The target is a TIGR00725 family protein from Nitrosopumilaceae.

Target sequence: MTKKVQILVIGHNDNGCTPTHEKIAYEIGCEVAKASCVLITGGLGGVMKAASQGAHDENGLTVGIIPQDDASFANEFCDVVIPSGMGID

Starting minibinder: NNLPPPIRIIIHNVETKEDKKFAVRLAIKFAKGYKEDGFSPKDAVLAGFEVVEEYLSEEERRKFIREVAKEIGGDEEEIERYVLSKLN

Predicted starting complex, target first:
């Protein structure tokens, strides 16, 4: 049974993200999945993509809540994509 | 002018003692990641503290700060003063 605890990881998109920040995000994603928790992100690149990949690599469930109204904008490691349509503002 | 942190972790639905223990473990891993990234011990501890602060009592907050500071090789008293000074 998936735990009720939800972990939201927020951070820099591709622009402004460093390899070290991606490493931290990836490892956090791995730990979230190992604990059978759902990982939630903004669903885009950089930190969000790295965390999603870490959780996905550990067979966890990932959710991307993206500002666009088209799910295709989400990174490839989101299992569930929620296009909010609220914009990037 | 402070920029937003590059990574922020928000934990929802912390209900049980076991949920709180997991949140603390995750916060410690996050702090260690900051230290490995070259951040100062006080900033690394602050990063971890912000993840769990709202779920900890005042006594638990001080314990968390000192234990993580000791683990990553920082001055416990100095780091505690610094981190607590950031509370609103």
């Amino acid at each position: 049974m998936t735990k009720k605890v939800q972990i939201l990881v927020i951070g820099h998109n591709d622009n402004g993200c460093t390899p070290t920040h991606e490493k931290i995000a990836y490892e956090i994603g791995c730990e979230v999945a190992k604990a059978s928790c759902v990982l939630i992100t903004g669903g885009l690149g950089g930190v969000m993509k790295a965390a999603s990949q870490g959780a996905h690599d550990e067979n966890g469930l990932t959710v991307g809540i993206i500002p666009q109204d088209d799910a295709s904008f989400a990174n490839e490691f989101c299992d569930v994509v929620i296009p909010s349509g609220m914009g990037i503002d | 002018n402070n920029l937003p942190p590059p990574i922020r972790i928000i934990i929802h639905n912390v209900e049980t003692k076991e949920d709180k223990k997991f949140a603390v473990r995750l916060a410690i891993k996050f702090a260690k990641g900051y230290k490995e990234d070259g951040f100062s011990p006080k900033d690394a501890v602050l990063a971890g503290f912000e993840v769990v602060e709202e779920y900890l009592s005042e006594e638990e907050r001080r314990k968390f700060i000192r234990e993580v500071a000791k683990e990553i090789g920082g001055d416990e008293e100095e780091i505690e003063r610094y981190v607590l000074s950031k509370l609103n």

All structures and effects here are computed, so each verdict rests on a prediction and none on a measurement.

Round 1 gives the binder alanine in place of Glu15, leucine in place of Phe22 and tyrosine in place of Leu26. Predicted affinity falls sharply, so the starting design remains the parent, the best design so far. In it, Phe22 and Leu26 cover a hydrophobic target patch formed by Ile7, Ile28, Val32, Ala35 and Cys37. The variant cannot be placed reliably, perhaps because shrinking one side chain and enlarging the other spoils this fit.

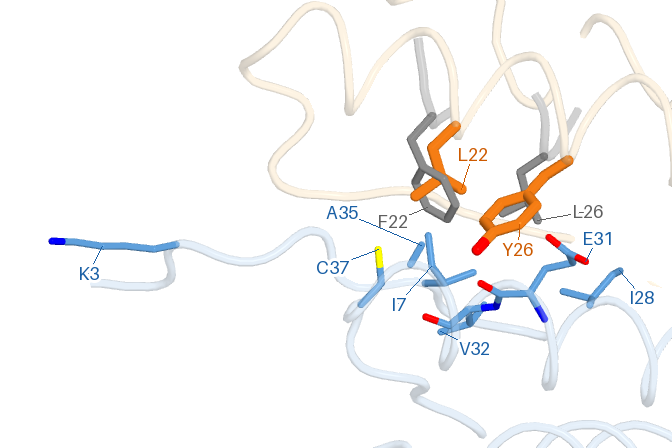
Tyrosine in place of Leu26 and leucine in place of Phe22 (old side chains gray, new orange), with target residues including Ile7, Ile28 and Ala35 in blue. Here and below, any dashes link polar atoms that lie close in one sampled model; the description keeps to bonds found in a majority of the models.

Round 2 brings arginine in place of His12, glutamine in place of Asp19 and alanine in place of Val68. The predicted effect is positive, and this becomes the parent. Binder position 12 keeps its backbone hydrogen bond to target Gln6, while position 19 trades a salt bridge with target Lys3 for a hydrogen bond to that residue's backbone. Position 68 lies off the interface. No single change can take the credit.

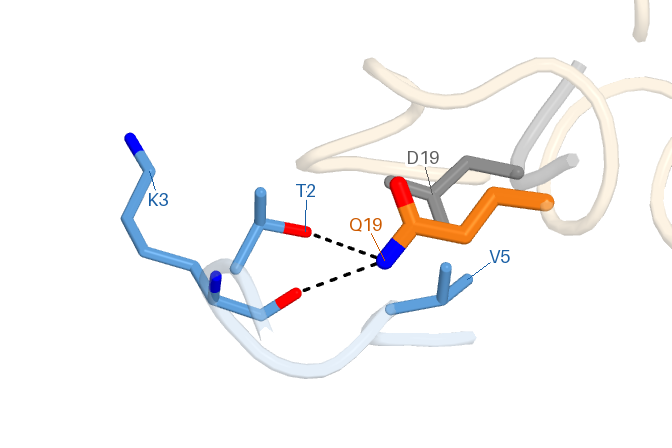
Glutamine in place of Asp19, with target Thr2, Lys3 and Val5.

Round 3 tries glutamine in place of Pro6, asparagine in place of Ile11 and tryptophan in place of Leu26. The predicted effect is strongly negative, and the parent stays. The old side chains rest against target His21, Ile7 and Ile28, but the variant yields no trustworthy complex. Polar asparagine and bulky tryptophan may both suit the surface around target Ile7 poorly.

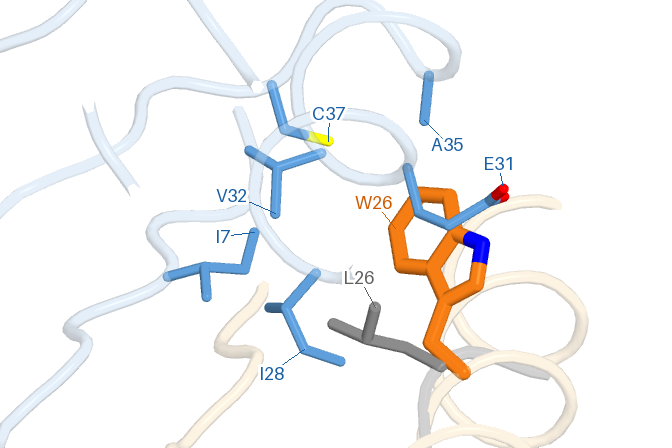
Tryptophan in place of Leu26, laid onto the parent's pose, with target Ile7, Ile28 and Val32.

Round 4 puts leucine in place of Ile9, alanine in place of Val24 and histidine in place of Tyr55. Predicted affinity holds about level, and the changes are dropped. Leucine, similar in size and character to isoleucine, still meets target Ile28. The other two positions make no lasting contact.

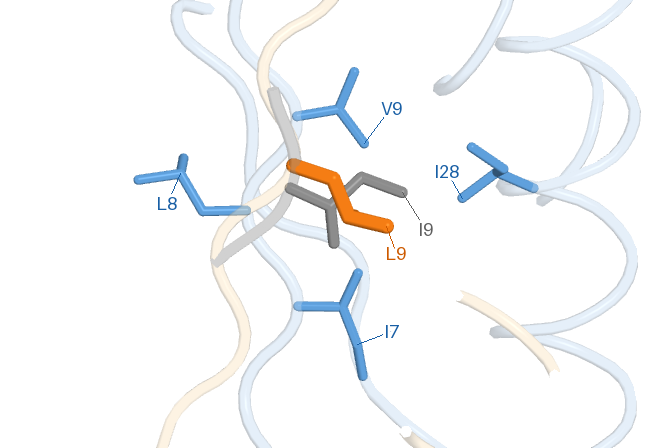
Leucine in place of Ile9, with target Ile7, Leu8, Val9 and Ile28.

In round 5, with leucine in place of Ile11 and glutamine in place of Lys29, the predicted effect is neutral and the parent stands. Leucine preserves the contact with target Ile7. Glutamine keeps target Glu31 but lets go of Glu27, suggesting that a positive charge here is dispensable.

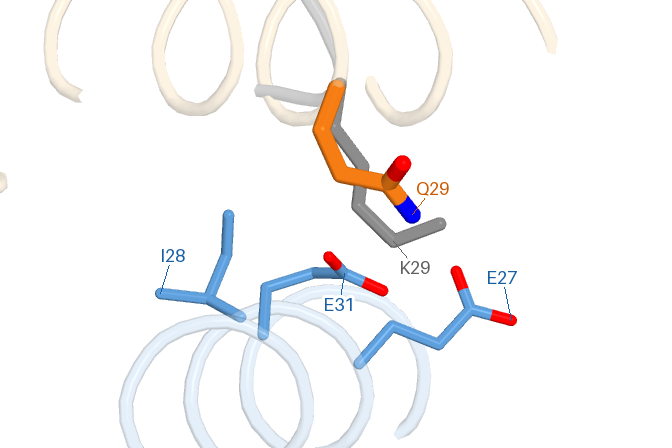
Glutamine in place of Lys29, with target Glu27, Ile28 and Glu31.

Round 6 introduces phenylalanine in place of Ile11 and arginine in place of Glu15. Predicted affinity falls steeply, and neither is kept. In the parent, Ile11 sits against target Ile7, while Glu15 only grazes target Thr2 and Lys3. The variant has no dependable placement. An aromatic ring may crowd the binder's strand, though position 15 also changed in round 1 and could share the blame.

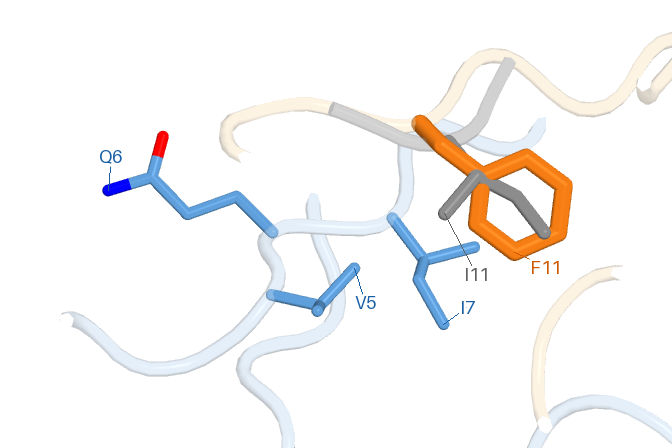
Phenylalanine in place of Ile11, with target Val5, Gln6 and Ile7.

Round 7 tests lysine in place of Arg25, arginine in place of Lys29 and serine in place of Asp37, all in the binder's first helix. Predicted affinity is essentially unchanged, so the parent stays. Arginine forms a salt bridge with target Glu27, lysine brushes target Glu31, and serine loses the hydrogen bond to target His21. These differences may cancel, or each may matter little.

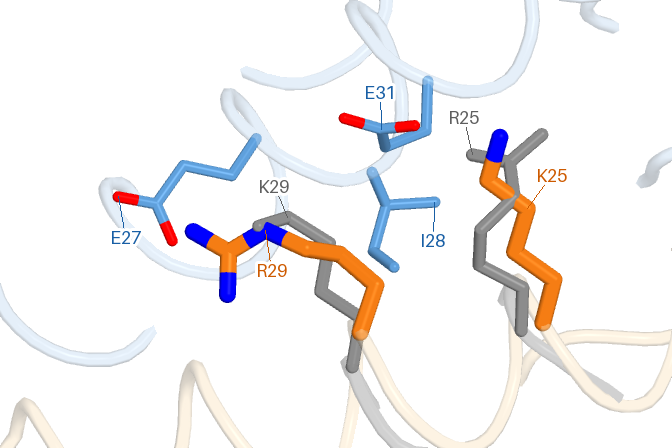
Arginine in place of Lys29 and lysine in place of Arg25, with target Glu27, Ile28 and Glu31.

Round 8 has valine in place of Ile10 and serine in place of Lys29. The predicted effect is neutral, and both are set aside. Valine retains the backbone hydrogen bond and packing with target Leu8 but no longer reaches target Ile10. Serine gives up target Glu27 and Glu31, again suggesting that position 29 is permissive.

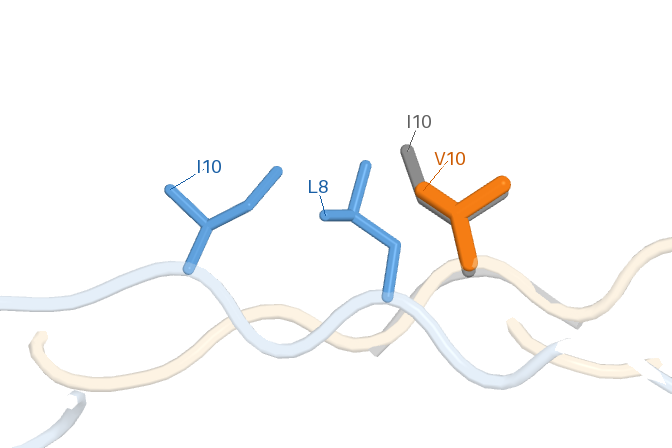
Valine in place of binder Ile10, with target Leu8 and Ile10.

Round 9 uses proline in place of Arg8, phenylalanine in place of Leu26 and leucine in place of Phe30. Predicted affinity falls, and the parent is retained. Proline keeps a backbone bond to target Ile10 and adds packing from there to His12, while both helix positions keep their partners. However, binder Ile9 loses target Ile28, and binder Ile10 stops packing against target Leu8. Proline's rigid ring may distort the strand.

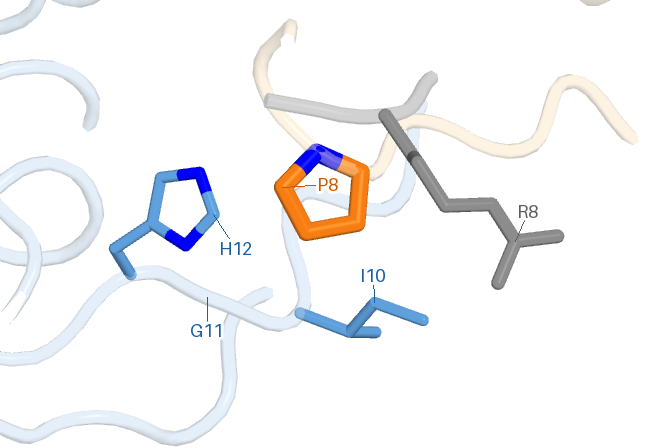
Proline in place of Arg8, with target Ile10, Gly11 and His12.

Round 10 brings tyrosine in place of Pro6, lysine in place of Arg8 and glutamate in place of Asp37. Predicted affinity hardly moves, and nothing carries forward. Tyrosine only skims target His21, where proline was seated, and lysine maintains the backbone bond to target Ile10. The longer glutamate reaches target Ile24 but loses the hydrogen bond to His21.

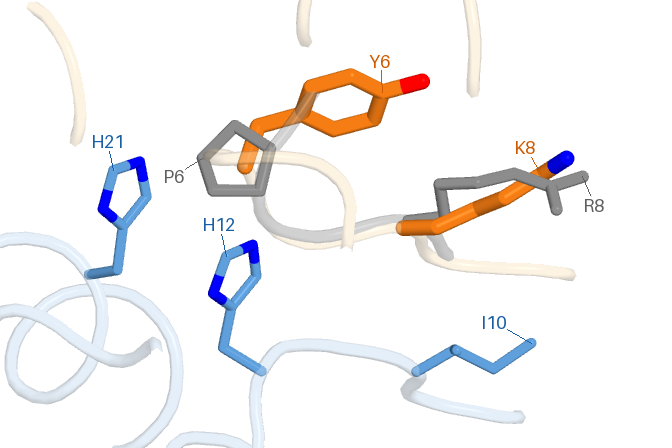
Tyrosine in place of Pro6 and lysine in place of Arg8, with target Ile10, His12 and His21.

Round 11 tries lysine in place of Ile10 and proline in place of Glu76. Predicted affinity rises, making this the parent. Lysine keeps the backbone bond and packing with target Leu8, a reminder that much of its side chain is hydrocarbon. Binder Pro4 and Pro5 now engage target His12, and binder Lys29 forms a salt bridge with target Glu27. Position 76 is off the interface, but an indirect contribution remains possible.

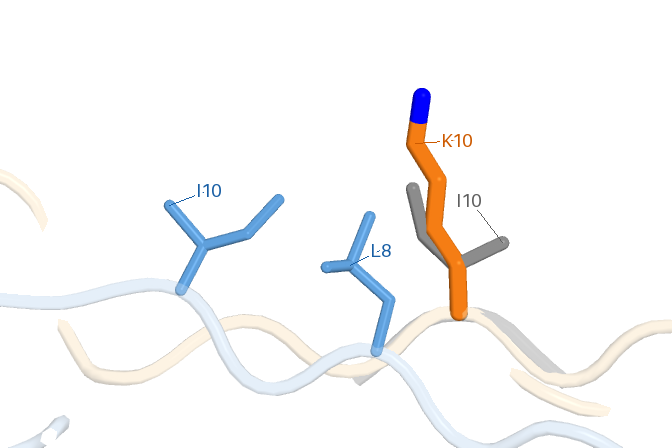
Lysine in place of binder Ile10, with target Leu8 and Ile10.

Round 12 puts phenylalanine in place of Pro6, glutamate in place of Arg8 and valine in place of Glu36. The predicted effect is heavily negative, and all are discarded. Phenylalanine gains packing with target His12 and His21, and glutamate with target Ile10. Yet binder Ile7 loses target His21 and Ile24, and valine cannot keep the salt bridge to target Lys23. Those losses plausibly outweigh the new contacts.

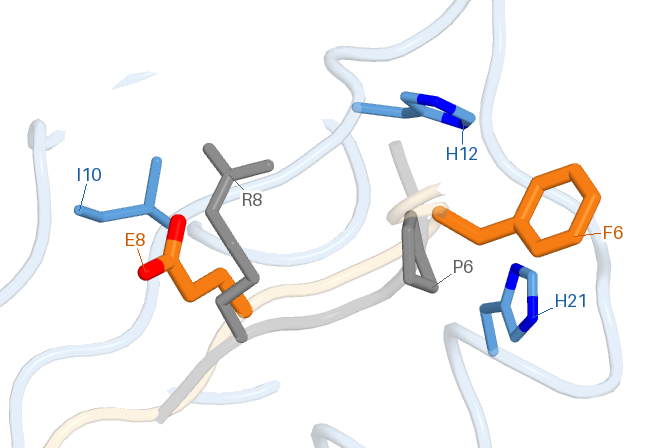
Phenylalanine in place of Pro6 and glutamate in place of Arg8, with target Ile10, His12 and His21.

In round 13, with asparagine in place of Pro4, leucine in place of Lys35 and glutamate in place of Lys86, predicted affinity rises and the variant becomes the parent. None of the new side chains holds onto the target. Binder positions 4 and 5 release target His12, while Pro6 settles back against target His21. These contacts do not clearly explain the gain.

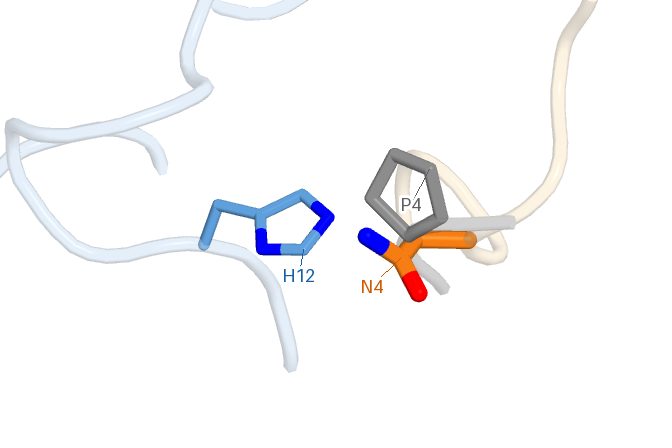
Asparagine in place of Pro4, with target His12.

Round 14 introduces aspartate in place of Gln19, tyrosine in place of Phe49 and arginine in place of Glu50. The predicted effect is negative, so the parent stays. Aspartate still lies against target Val5, but binder Asn13 shifts its packing from target Lys3 to Lys4. Positions 49 and 50 are off the interface. With round 2, this hints at a preference for glutamine at 19, though neither round isolates it.

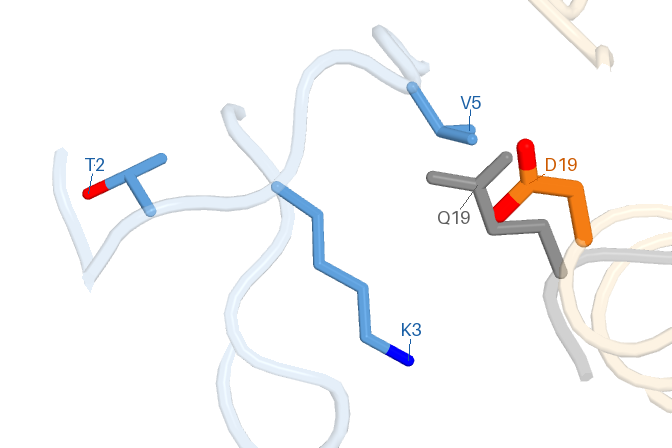
Aspartate in place of Gln19, with target Thr2, Lys3 and Val5.

Round 15 tests leucine in place of Ile9 and leucine in place of Gln19. Predicted affinity falls a long way, and neither is adopted. Position 19 still meets target Val5, but position 9 loosens from target Val9, and binder Leu26 loses target Ile7 and Ile28. Since round 4 tolerated leucine at 9, suspicion falls on position 19 or the combination, although the parent has also changed.

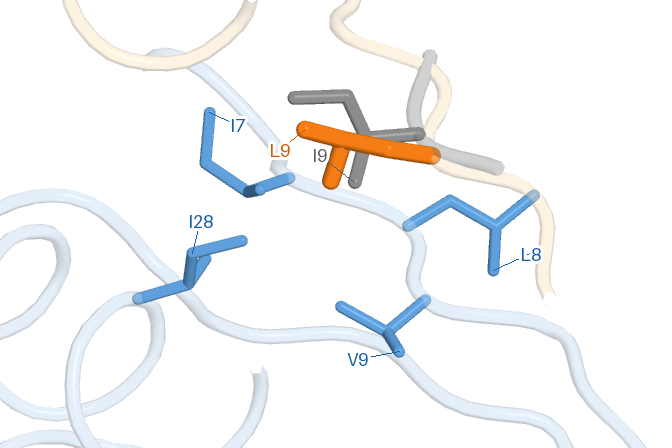
Leucine in place of Ile9, with target Ile7, Leu8, Val9 and Ile28.

Round 16 has isoleucine in place of Ala23 and isoleucine in place of Tyr34. The predicted effect is positive, and both join the parent. Position 23 makes no stable target contact, and position 34 now just grazes target Ile24. Binder Ile9 moves from target Val9 to Ile28, so the benefit may come indirectly, from how the helix and strand sit together.

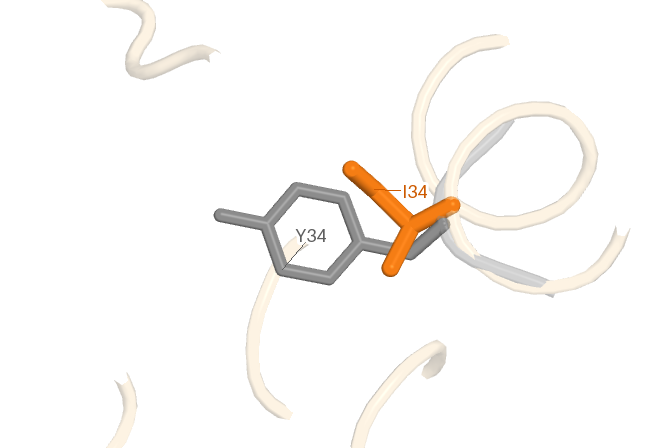
Isoleucine in place of Tyr34, with no target residue near enough to draw.

Round 17 uses serine in place of Asn1, valine in place of Ile72 and alanine in place of Leu87. Predicted affinity rises, and the changes are kept. None of these positions engages the target before or after, so contacts leave the gain unexplained.

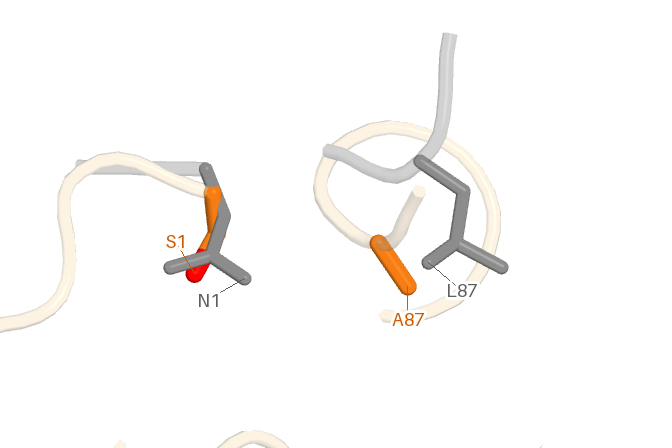
Serine in place of Asn1 and alanine in place of Leu87, with no target residue near enough to draw.

The best design overall carries the changes from rounds 2, 11, 13, 16 and 17. Its interface is confidently modelled, and its predicted affinity is far above that of the start.

Final sequence: SNLNPPIRIKIRNVETKEQKKFIVRLAIKFAKGILEDGFSPKDAVLAGFEVVEEYLSEEERRKFIREAAKEVGGDPEEIERYVLSEAN

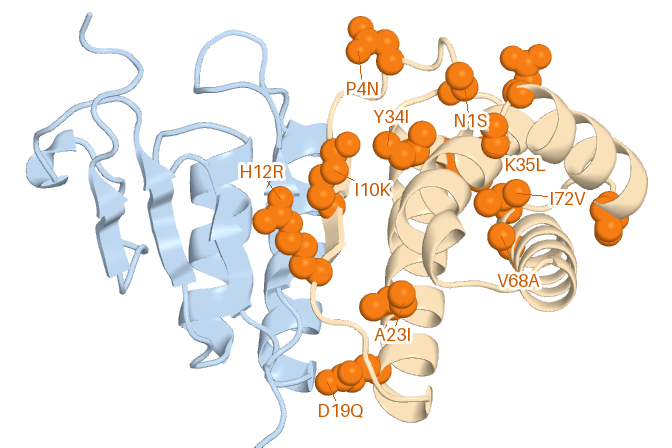
The final complex, with the target pale blue, the binder pale orange and side chains that differ from the start as orange spheres.

The predictions favor a binder that pairs a strand with the target's strand, with backbone hydrogen bonds from binder positions 8, 10 and 12 to target Ile10, Leu8 and Gln6. Those side chains can vary: arginine or lysine at 8, isoleucine, valine or lysine at 10, and histidine or arginine at 12. Hydrophobic binder residues supply much of the packing. Ile7 meets target His21, Ile24, Ala25 and Val47, and Phe22 covers target Ala35 and Cys37. Medium-sized aliphatic side chains at 9, 11 and 26 cover target Ile7 and Ile28.

At the edges, the favored binder has glutamine at 19 against target Val5, glutamate at 36 paired with target Lys23, and a polar residue at 37 beside target Thr20, while position 29 is forgiving. Positions away from the interface also deserve attention, since every predicted gain includes at least one.

The predictions argue against aromatic rings at 11 or 26, asparagine at 11, proline or glutamate at 8, aspartate or leucine at 19, and valine at 36. Each was tried alongside other changes, so each is a suspected liability and none a proven cause.